Target, a HIRAN domain-containing protein from Bacillota: MGSQYVTVTGFRHYYDLKPFAIGQIIRCEKEPTNPYDSEAIRCSLPAIGTVGYIANSHNTRANGTQSAGRIYDRVENIFYIKVMFTTHTKVICRLLPPTVKHPERAMLHQMEQNRGEDYDPWFDEF

Starting antibody Fv, with heavy (H:) and light (L:) chains each numbered sequentially: VH: QVQLVQSGAEVRKPGASVKVSCKASGDSFSLLGISWVRQAPGQGLEWMGSIFTFYGFTAYAQKFQGRVTITADESTSTAYMELSSLRSEDTAIYYCARSTPYDAAFRSWGKGTLVTVSS VL: DIQMTQSPSTLSASIGDRVTITCRASEGILKDLAWYQQKPGKAPKLLIYKASSLKSGAPSRFSGSGSGTDFTLTISSLQPDDFATYYCQQLYGSSRTFGGGTKLEIK

Backbone model:
Amino acid sequence: MGSQYVTVTGFRHYYDLKPFAIGQIIRCEKEPTNPYDSEAIRCSLPAIGTVGYIANSHNTRANGTQSAGRIYDRVENIFYIKVMFTTHTKVICRLLPPTVKHPERAMLHQMEQNRGEDYDPWFDEF
Amino acid sequence: QVQLVQSGAEVRKPGASVKVSCKASGDSFSLLGISWVRQAPGQGLEWMGSIFTFYGFTAYAQKFQGRVTITADESTSTAYMELSSLRSEDTAIYYCARSTPYDAAFRSWGKGTLVTVSS
Amino acid sequence: DIQMTQSPSTLSASIGDRVTITCRASEGILKDLAWYQQKPGKAPKLLIYKASSLKSGAPSRFSGSGSGTDFTLTISSLQPDDFATYYCQQLYGSSRTFGGGTKLEIK
């Protein structure tokens, strides 16, 4: 089975391209109450919140990626994507398999490895 | 646990600038969002801006855009908020607060720094 | 920036009362809402995050509900320690806007 890809768009309404480093894992959540798109899928990062949306139109979706509508019934309410690369106008991400358990932990470990720090969020909370 | 230690009270004249510090302890500073919130006497909480050191950027409330600068020094685990062109209505308690990687809510708060602007 | 409208601004209540405070967002924010308690001379304290998740150590008499634009904070049986000012805060957009606050006073 080949990898599936999506485009993140709408980021100019939030933090522009700043959050989308290559390898960044992004949390995605369906937003059926969105007034502009009932198939909206919201993209967010720890500590900062919303960073964009999965593209759902021909004009916003990069060629070779799946639209939000195309994947909507095939993904969980919450799923994760990984930034592969960006252009001036598009953020290209790979869908992560649903077998990743505790993706928030994976994002935290990735952040700590990029910093070279040993981090245990359980003990830091207490 | 995690503690946020803020610098002491400041008195300034109108037109001056002030820089308040917020030192975090106990964990990885870069993985946390640091935010600045002020409260004028008898008033509510007002978000000024946030720094997201791991991601390398800041965000500011529209009201303060152009007057506030938020920075961080990772080597000392300290965030700073500088407010310029001070006016009497900037008299307030200035809090720093931080979120954890697990949610964006302001889980830990400093005790606040009183900034008084008077002629 | 997303605006948060909080009501009432002042609420008088007696020990044992059920108290409800409301907060409305100017646009949909899903469940990206927090509630804080602040006592005079003290920094705010987080009570509830993600609209309904009670922070560890907060009393179980506090609960939050809502999604989208309309949210409530409920205290099921008011205690003496609960007289304080309460703020909601949105965490959805690029801002972190607070509501105007609700001062809870003893009747």
């Amino acid at each position: 089975m080949g990898s599936q890809y999506v485009t993140v768009t709408g980021f100019r309404h939030y933090y522009d391209l700043k959050p989308f480093a290559i390898g960044q894992i992004i949390r995605c959540e369906k937003e059926p109450t969105n007034p502009y798109d009932s198939e909206a899928i919201r993209c967010s990062l720890p500590a900062i919140g919303t960073v964009g949306y999965i593209a759902n139109s021909h004009n916003t979706r990069a060629n070779g990626t799946q639209s939000a509508g195309r994947i909507y019934d095939r993904v969980e309410n919450i799923f994760y994507i990984k930034v592969m690369f960006t252009t001036h106008t598009k953020v290209i991400c790979r869908l992560l398999p649903p077998t990743v358990k505790h993706p928030e932990r994976a994002m935290l470990h990735q952040m700590e490895q990029n910093r070279g720090e040993d981090y245990d969020p359980w003990f830091d909370e207490f | 646990q995690v503690q946020l230690v803020q610098s002491g009270a400041e008195v300034r004249k109108p037109g001056a600038s002030v820089k308040v510090s917020c030192k975090a302890s106990g964990d990885s500073f870069s993985l946390l969002g640091i935010s600045w919130v002020r409260q004028a006497p008898g008033q509510g909480l007002e978000w000024m801006g946030s720094i997201f050191t791991f991601y390398g950027f800041t965000a500011y409330a529209q009201k303060f855009q152009g007057r506030v600068t938020i920075t961080a020094d990772e080597s000392t685990s300290t965030a700073y908020m500088e407010l310029s062109s001070l006016r009497s209505e900037d008299t307030a308690i200035y809090y720093c607060a931080r979120s954890t990687p697990y949610d964006a809510a302001f889980r830990s708060w400093g005790k606040g720094t009183l900034v008084t602007v008077s002629s | 920036d997303i605006q948060m409208t909080q009501s009432p601004s002042t609420l008088s209540a007696s020990i044992g009362d059920r108290v409800t405070i409301t907060c409305r967002a100017s646009e949909g924010i899903l469940k990206d809402l927090a509630w804080y308690q602040q006592k005079p001379g003290k920094a705010p304290k987080l009570l509830i995050y993600k609209a309904s998740s009670l922070k560890s150590g907060a009393p179980s008499r506090f609960s939050g509900s809502g999604s989208g634009t309309d949210f409530t904070l409920t205290i099921s049986s008011l205690q003496p320690d609960d007289f304080a000012t309460y703020y909601c805060q949105q965490l959805y957009g690029s801002s972190r806007t607070f509501g105007g606050g609700t001062k809870l006073e003893i009747k």

All structures and binding effects described here are computed, not measured.

## Design 1: L:Y92L and L:S94G

In CDR-L3, L:Y92 packs against the target's R42 and hydrogen-bonds to T50 and Y53 (target residues carry no prefix). L:S94 rests on Y14 and Y15.

With both substitutions, the binder is predicted to match the starting sequence, which remains the working design. Leucine trades the tyrosine's contacts for packing on Y14, and glycine only grazes the target. The pose shifts, and new contacts with K18 and F126 may compensate.

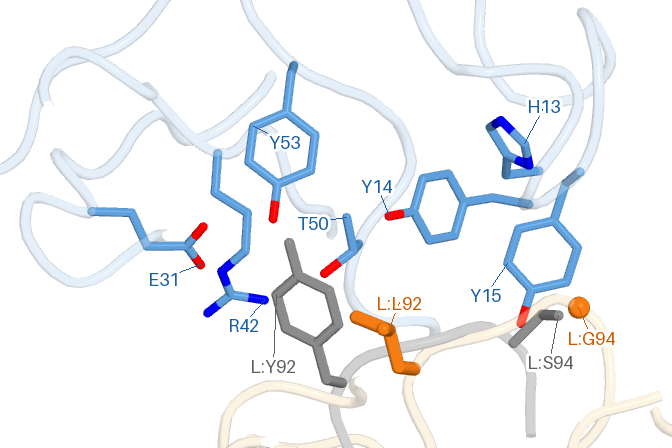
L:Y92L and L:S94G near Y14, Y15, R42, T50 and Y53, with old side chains gray, new ones orange and target residues blue. Only one of the repeated predictions is pictured each time, with dashes for its possible hydrogen bonds; the description keeps to bonds found in a majority of the models.

## Design 2: H:Y55F

H:Y55, in CDR-H2, lies against L45 and I48 and hydrogen-bonds to the backbone of P46.

Predicted affinity is retained, and the working design stands. Phenylalanine keeps L45 and I48 and adds Q24 and M111, suggesting that ring packing can make up for the missing hydroxyl.

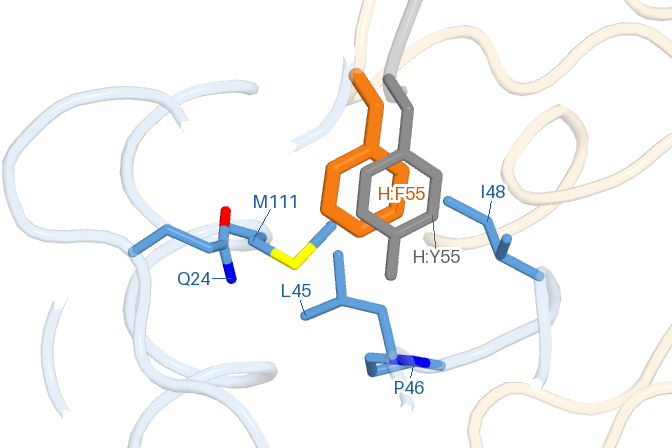
H:Y55F with Q24, L45, P46, I48 and M111.

## Design 3: H:T100L

H:T100, in CDR-H3, packs against E125.

If the binder takes on H:T100L, its engagement will likely be preserved, so threonine stays. The pose moves and leucine merely brushes A47, apparently finding little to bury itself against.

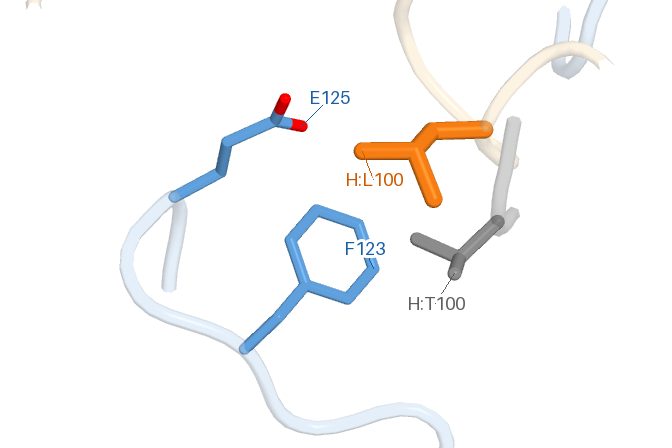
H:T100L with F123 and E125.

## Design 4: H:Y102R

H:Y102, also in CDR-H3, has only glancing contact with W122 and E125.

The substitution leaves modelled binding about as it is and is not kept. Arginine forms a salt bridge with E125 in a shifted pose, but the cost of stripping water from the charges may cancel the benefit.

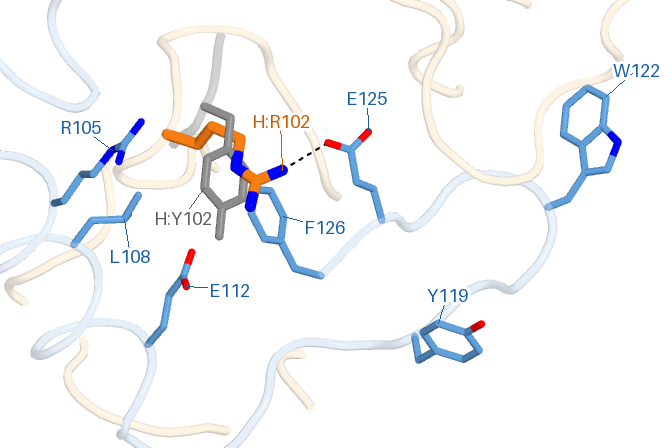
H:Y102R with W122, E125 and neighboring target residues.

## Design 5: L:S94G

This design changes only the serine that rests on Y14 and Y15.

It is predicted to match the working design, which stands. As the pose adjusts, glycine makes backbone-to-backbone hydrogen bonds with H13 and Y14, plausibly replacing the serine's packing.

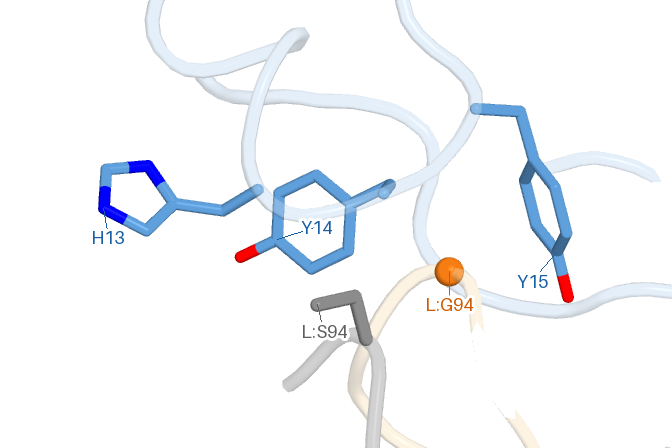
L:S94G with H13, Y14 and Y15.

## Design 6: H:S30D

H:S30, in CDR-H1, scarcely reaches R115.

Computed affinity is retained, and serine stays. The pose changes, yet aspartate finds no lasting partner, as might be expected at the interface's edge.

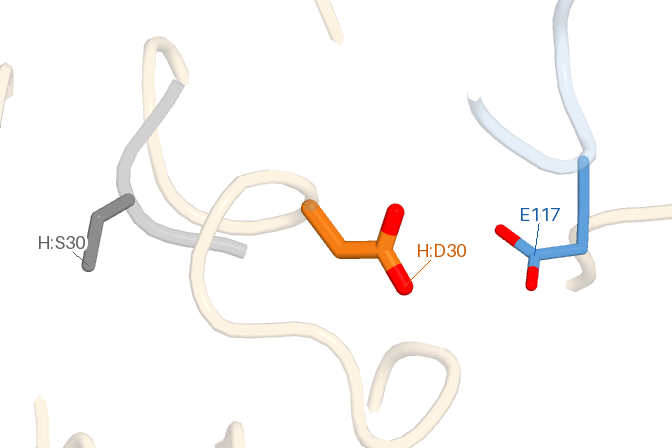
H:S30D with E117, the old binder laid onto the new pose.

## Design 7: H:D103G and H:A104P

These CDR-H3 neighbors both make only faint contact with A47.

With the pair, engagement will likely be enhanced, and this becomes the working design. Glycine still just grazes A47, while proline packs against G49. In the new pose, H:T100 forms a backbone-to-backbone hydrogen bond with A47. Removing a charge and restraining the loop may help it settle against this largely nonpolar stretch, though neither substitution can be credited alone.

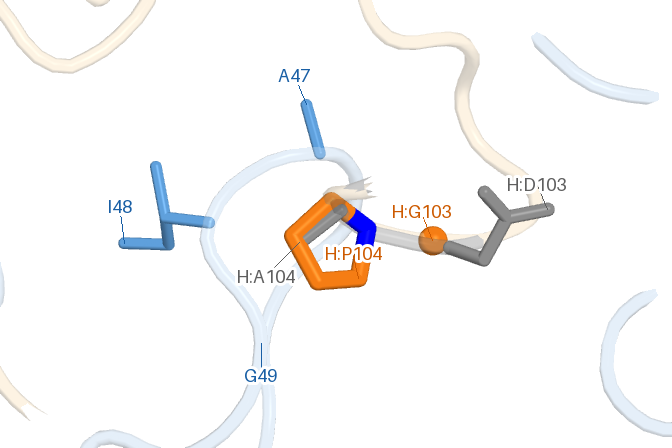
H:D103G and H:A104P with A47, I48 and G49, the old binder laid onto the new pose.

## Design 8: L:G93Y

L:G93, in CDR-L3, lies near H13, Y14 and Y15 with little contact.

The substitution strengthens predicted binding and joins the working design. Tyrosine packs against H13 and Y14, probably covering aromatic surface that glycine leaves bare. The pose shifts: L:Y92 recovers its contacts with R42 and Y53, and the H:T58 backbone hydrogen-bonds to K18, although some heavy-chain packing is lost.

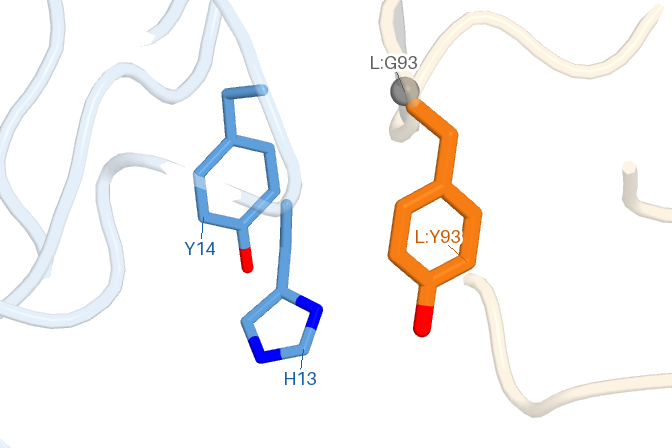
L:G93Y with H13 and Y14.

## Design 9: H:F57R

H:F57, in CDR-H2, nestles among Y15, K18, P19 and I48.

This design is predicted to underperform the working design by a wide margin and is discarded. Arginine keeps Y15 and K18 but loses P19 and I48, and the altered pose costs H:Y55 some packing. A flexible, positive side chain beside K18 is probably a poor replacement for a hydrophobic ring.

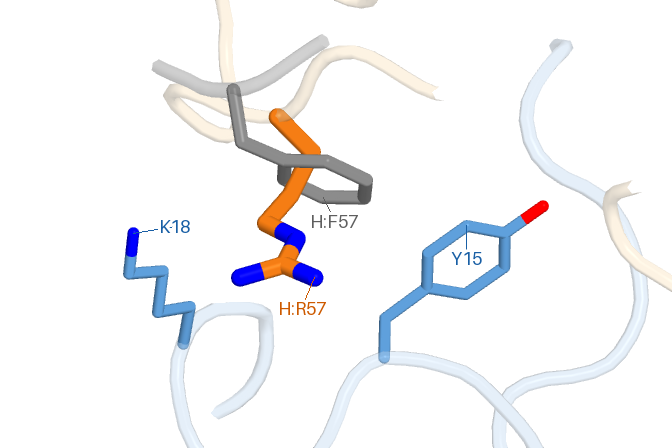
H:F57R with Y15 and K18, the old binder laid onto the new pose.

## Design 10: H:Y55D

H:Y55 now packs against Q24, L45, P46 and I48, still hydrogen-bonding to the P46 backbone.

Predicted affinity is greatly diminished, so tyrosine stays. The model cannot place this binder reliably, leaving its contacts unknown. A short, charged side chain presumably suits this mostly hydrophobic patch badly.

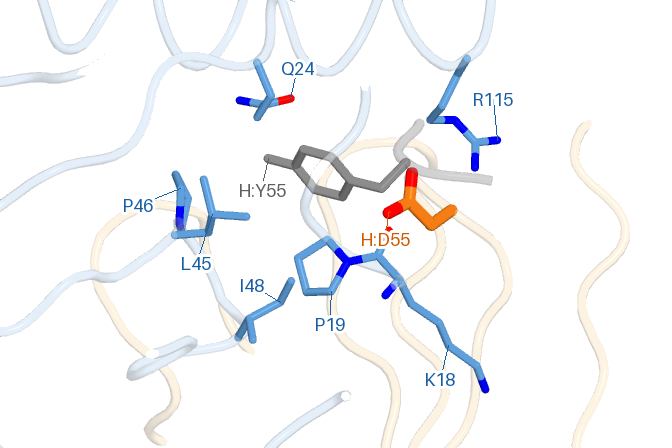
H:Y55D with Q24, L45, P46, I48 and neighboring target residues.

## Design 11: L:L30R

L:L30, in CDR-L1, now only skims E31, R42 and Y53.

If the binder takes on L:L30R, its engagement will likely be enhanced, and the substitution is carried forward. Arginine packs against E31 and forms a salt bridge with it. Its length and charge appear to suit this polar spot better than leucine does.

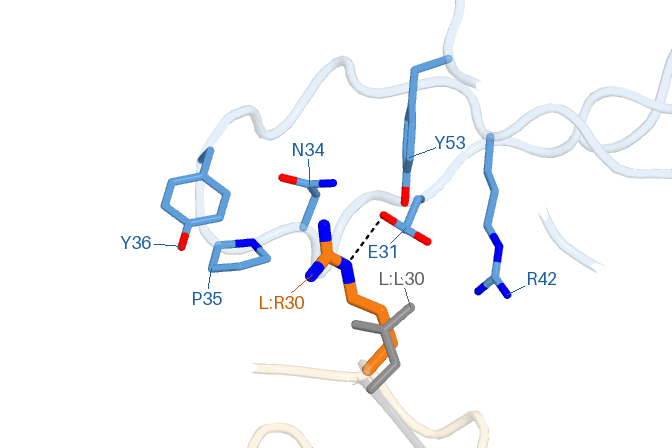
L:L30R with E31, R42, Y53 and neighboring target residues.

## Design 12: L:S56T

L:S56, in CDR-L2, makes marginal contact with W122.

The substitution leaves modelled binding essentially unchanged and is set aside. Threonine holds no consistent contact, so its extra methyl group probably has nothing to rest on.

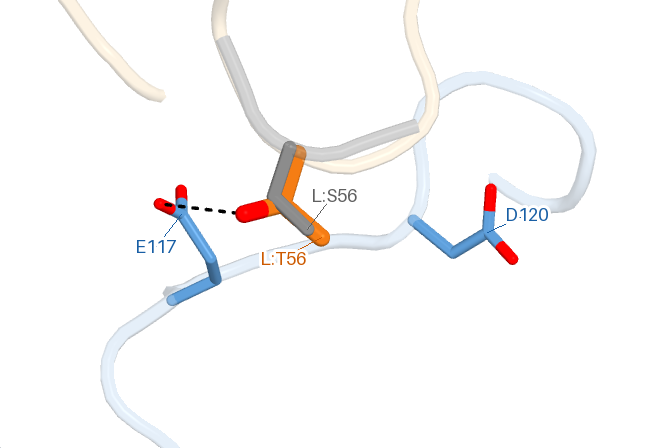
L:S56T with E117 and D120.

## Design 13: H:L32P and H:F57H

H:L32, in CDR-H1, packs against A47 and M107, while H:F57 sits among Y15, K18, P19 and I48.

The pair is predicted to fall far short of the working design and is dropped. In a shifted pose, proline only brushes A47 and M111. Histidine, like arginine before it, loses P19 and I48. Its smaller, more polar ring may be to blame, but proline could also be responsible.

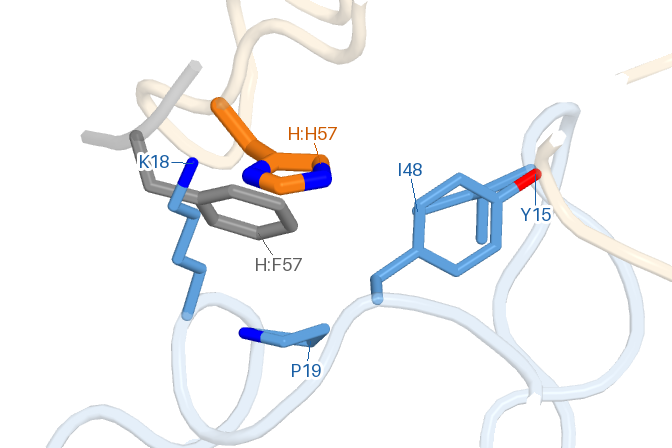
H:F57H with Y15, K18, P19 and I48.

## Design 14: H:F52M and L:Y92V

H:F52, in CDR-H2, rests on I48. L:Y92 hydrogen-bonds to Y14 and Y53 and packs against Y14, R42 and T50.

Computed affinity drops sharply, and neither substitution is kept. Methionine still meets I48, but valine keeps only the Y14 packing, and the shifted pose brings L:R30 close to the like-charged R42. Losing the tyrosine may contribute, yet leucine was tolerated there in design 1, in a different background, and the methionine's effect cannot be separated.

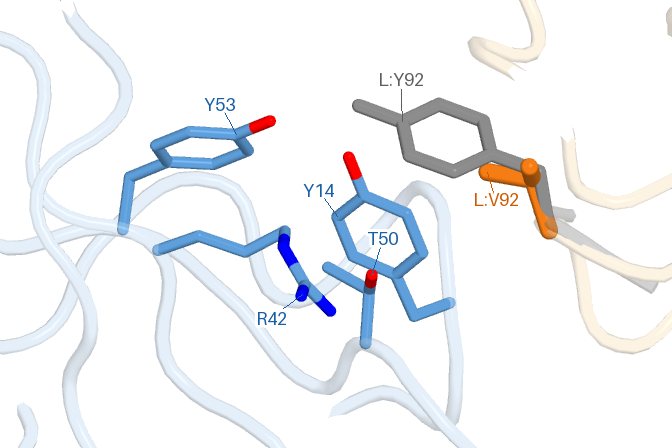
L:Y92V with Y14, R42, T50 and Y53.

## Design 15: H:F57W

This design again changes the phenylalanine lying among Y15, K18, P19 and I48.

With H:F57W, engagement will likely be preserved, and the working design stands. Tryptophan keeps all these contacts, suggesting that the site accepts a larger hydrophobic ring without rewarding the extra size.

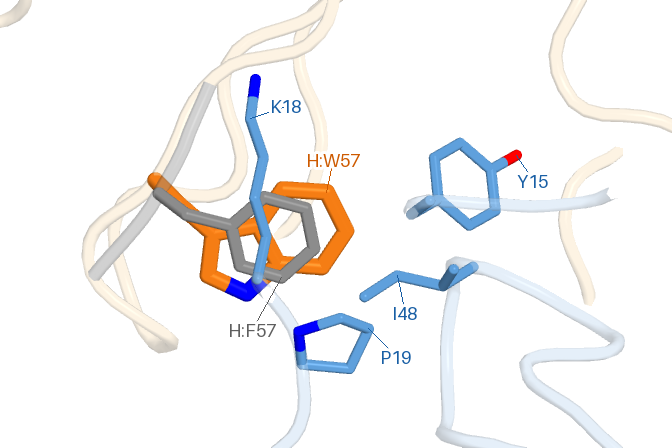
H:F57W with Y15, K18, P19 and I48.

## Design 16: H:Y55N and L:S94T

H:Y55 covers Q24, L45, P46 and I48. L:S94 packs against Y14 and Y15 and now hydrogen-bonds to the Y14 backbone.

Together the substitutions greatly weaken predicted binding, and both are discarded. The pose moves, and asparagine gives up the tyrosine's contacts for a hydrogen bond to the K18 backbone. Threonine keeps the serine's packing but not its hydrogen bond. Design 10 makes the missing ring the likelier cause, though it is not isolated here.

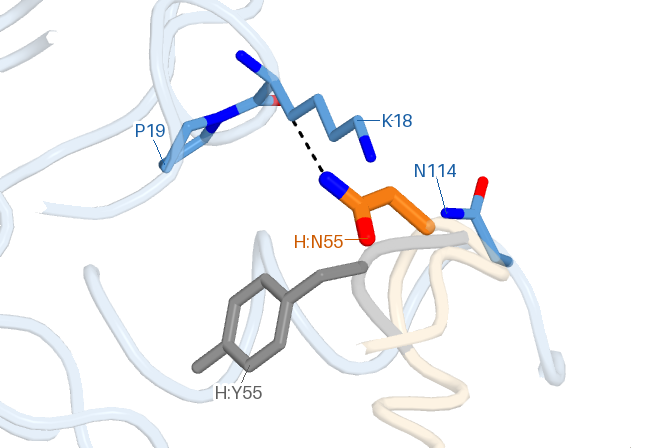
H:Y55N with K18, P19 and N114, the old binder laid onto the new pose.

## Design 17: H:F29H and H:R107N

H:F29, in CDR-H1, packs against M107, Q110 and M111. H:R107, in CDR-H3, began with a salt bridge to E125 but now has no stable partner.

The pair is predicted to match the working design, which is kept. Histidine only grazes M111, asparagine stays out of contact, and H:P101 loses M107. The contacts do not explain why this lost packing costs so little.

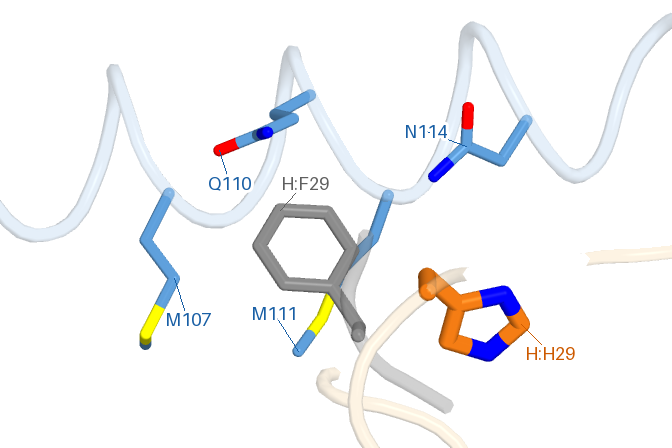
H:F29H with M107, Q110, M111 and N114.

## The resulting binder

Design 11 is the best overall, carrying H:D103G, H:A104P, L:G93Y and L:L30R. It is predicted to bind far better than the start, with a confidently modelled interface.

Final sequence: VH: QVQLVQSGAEVRKPGASVKVSCKASGDSFSLLGISWVRQAPGQGLEWMGSIFTFYGFTAYAQKFQGRVTITADESTSTAYMELSSLRSEDTAIYYCARSTPYGPAFRSWGKGTLVTVSS VL: DIQMTQSPSTLSASIGDRVTITCRASEGIRKDLAWYQQKPGKAPKLLIYKASSLKSGAPSRFSGSGSGTDFTLTISSLQPDDFATYYCQQLYYSSRTFGGGTKLEIK

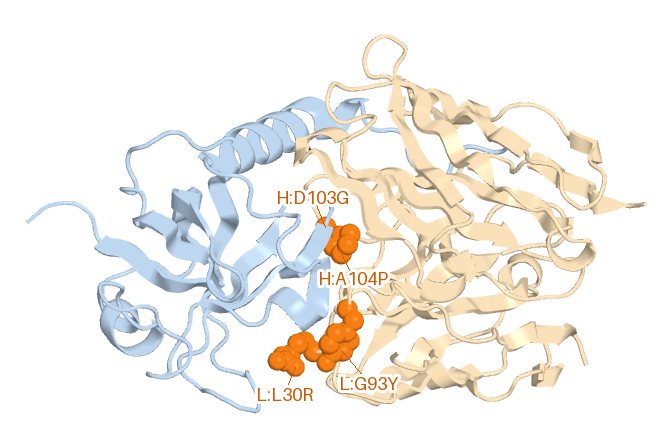
The final complex, with the target pale blue, the binder pale orange and side chains that differ from the start as orange spheres.

## What this target wants

The predictions favor large aromatic rings in CDR-H2: tyrosine or phenylalanine at H:55 against L45 and I48, and phenylalanine or tryptophan at H:57 among Y15, K18, P19 and I48. In CDR-H3, they favor H:G103 and H:P104 together, with the loop lying along A47 to G49.

On the light chain, they favor tyrosine at L:93 against Y14 and arginine at L:30 opposite E31. L:Y92 is prudent to retain, as are the untested L:D32, which pairs with R42, and L:R96, which hydrogen-bonds to Y15 and the I48 backbone.

Above all, the predictions argue against short polar or charged residues at H:55, and against side chains at H:57 that give up P19 and I48. Conservative or nonbinding changes at fringe positions such as H:30 and L:56 offer no computed gain.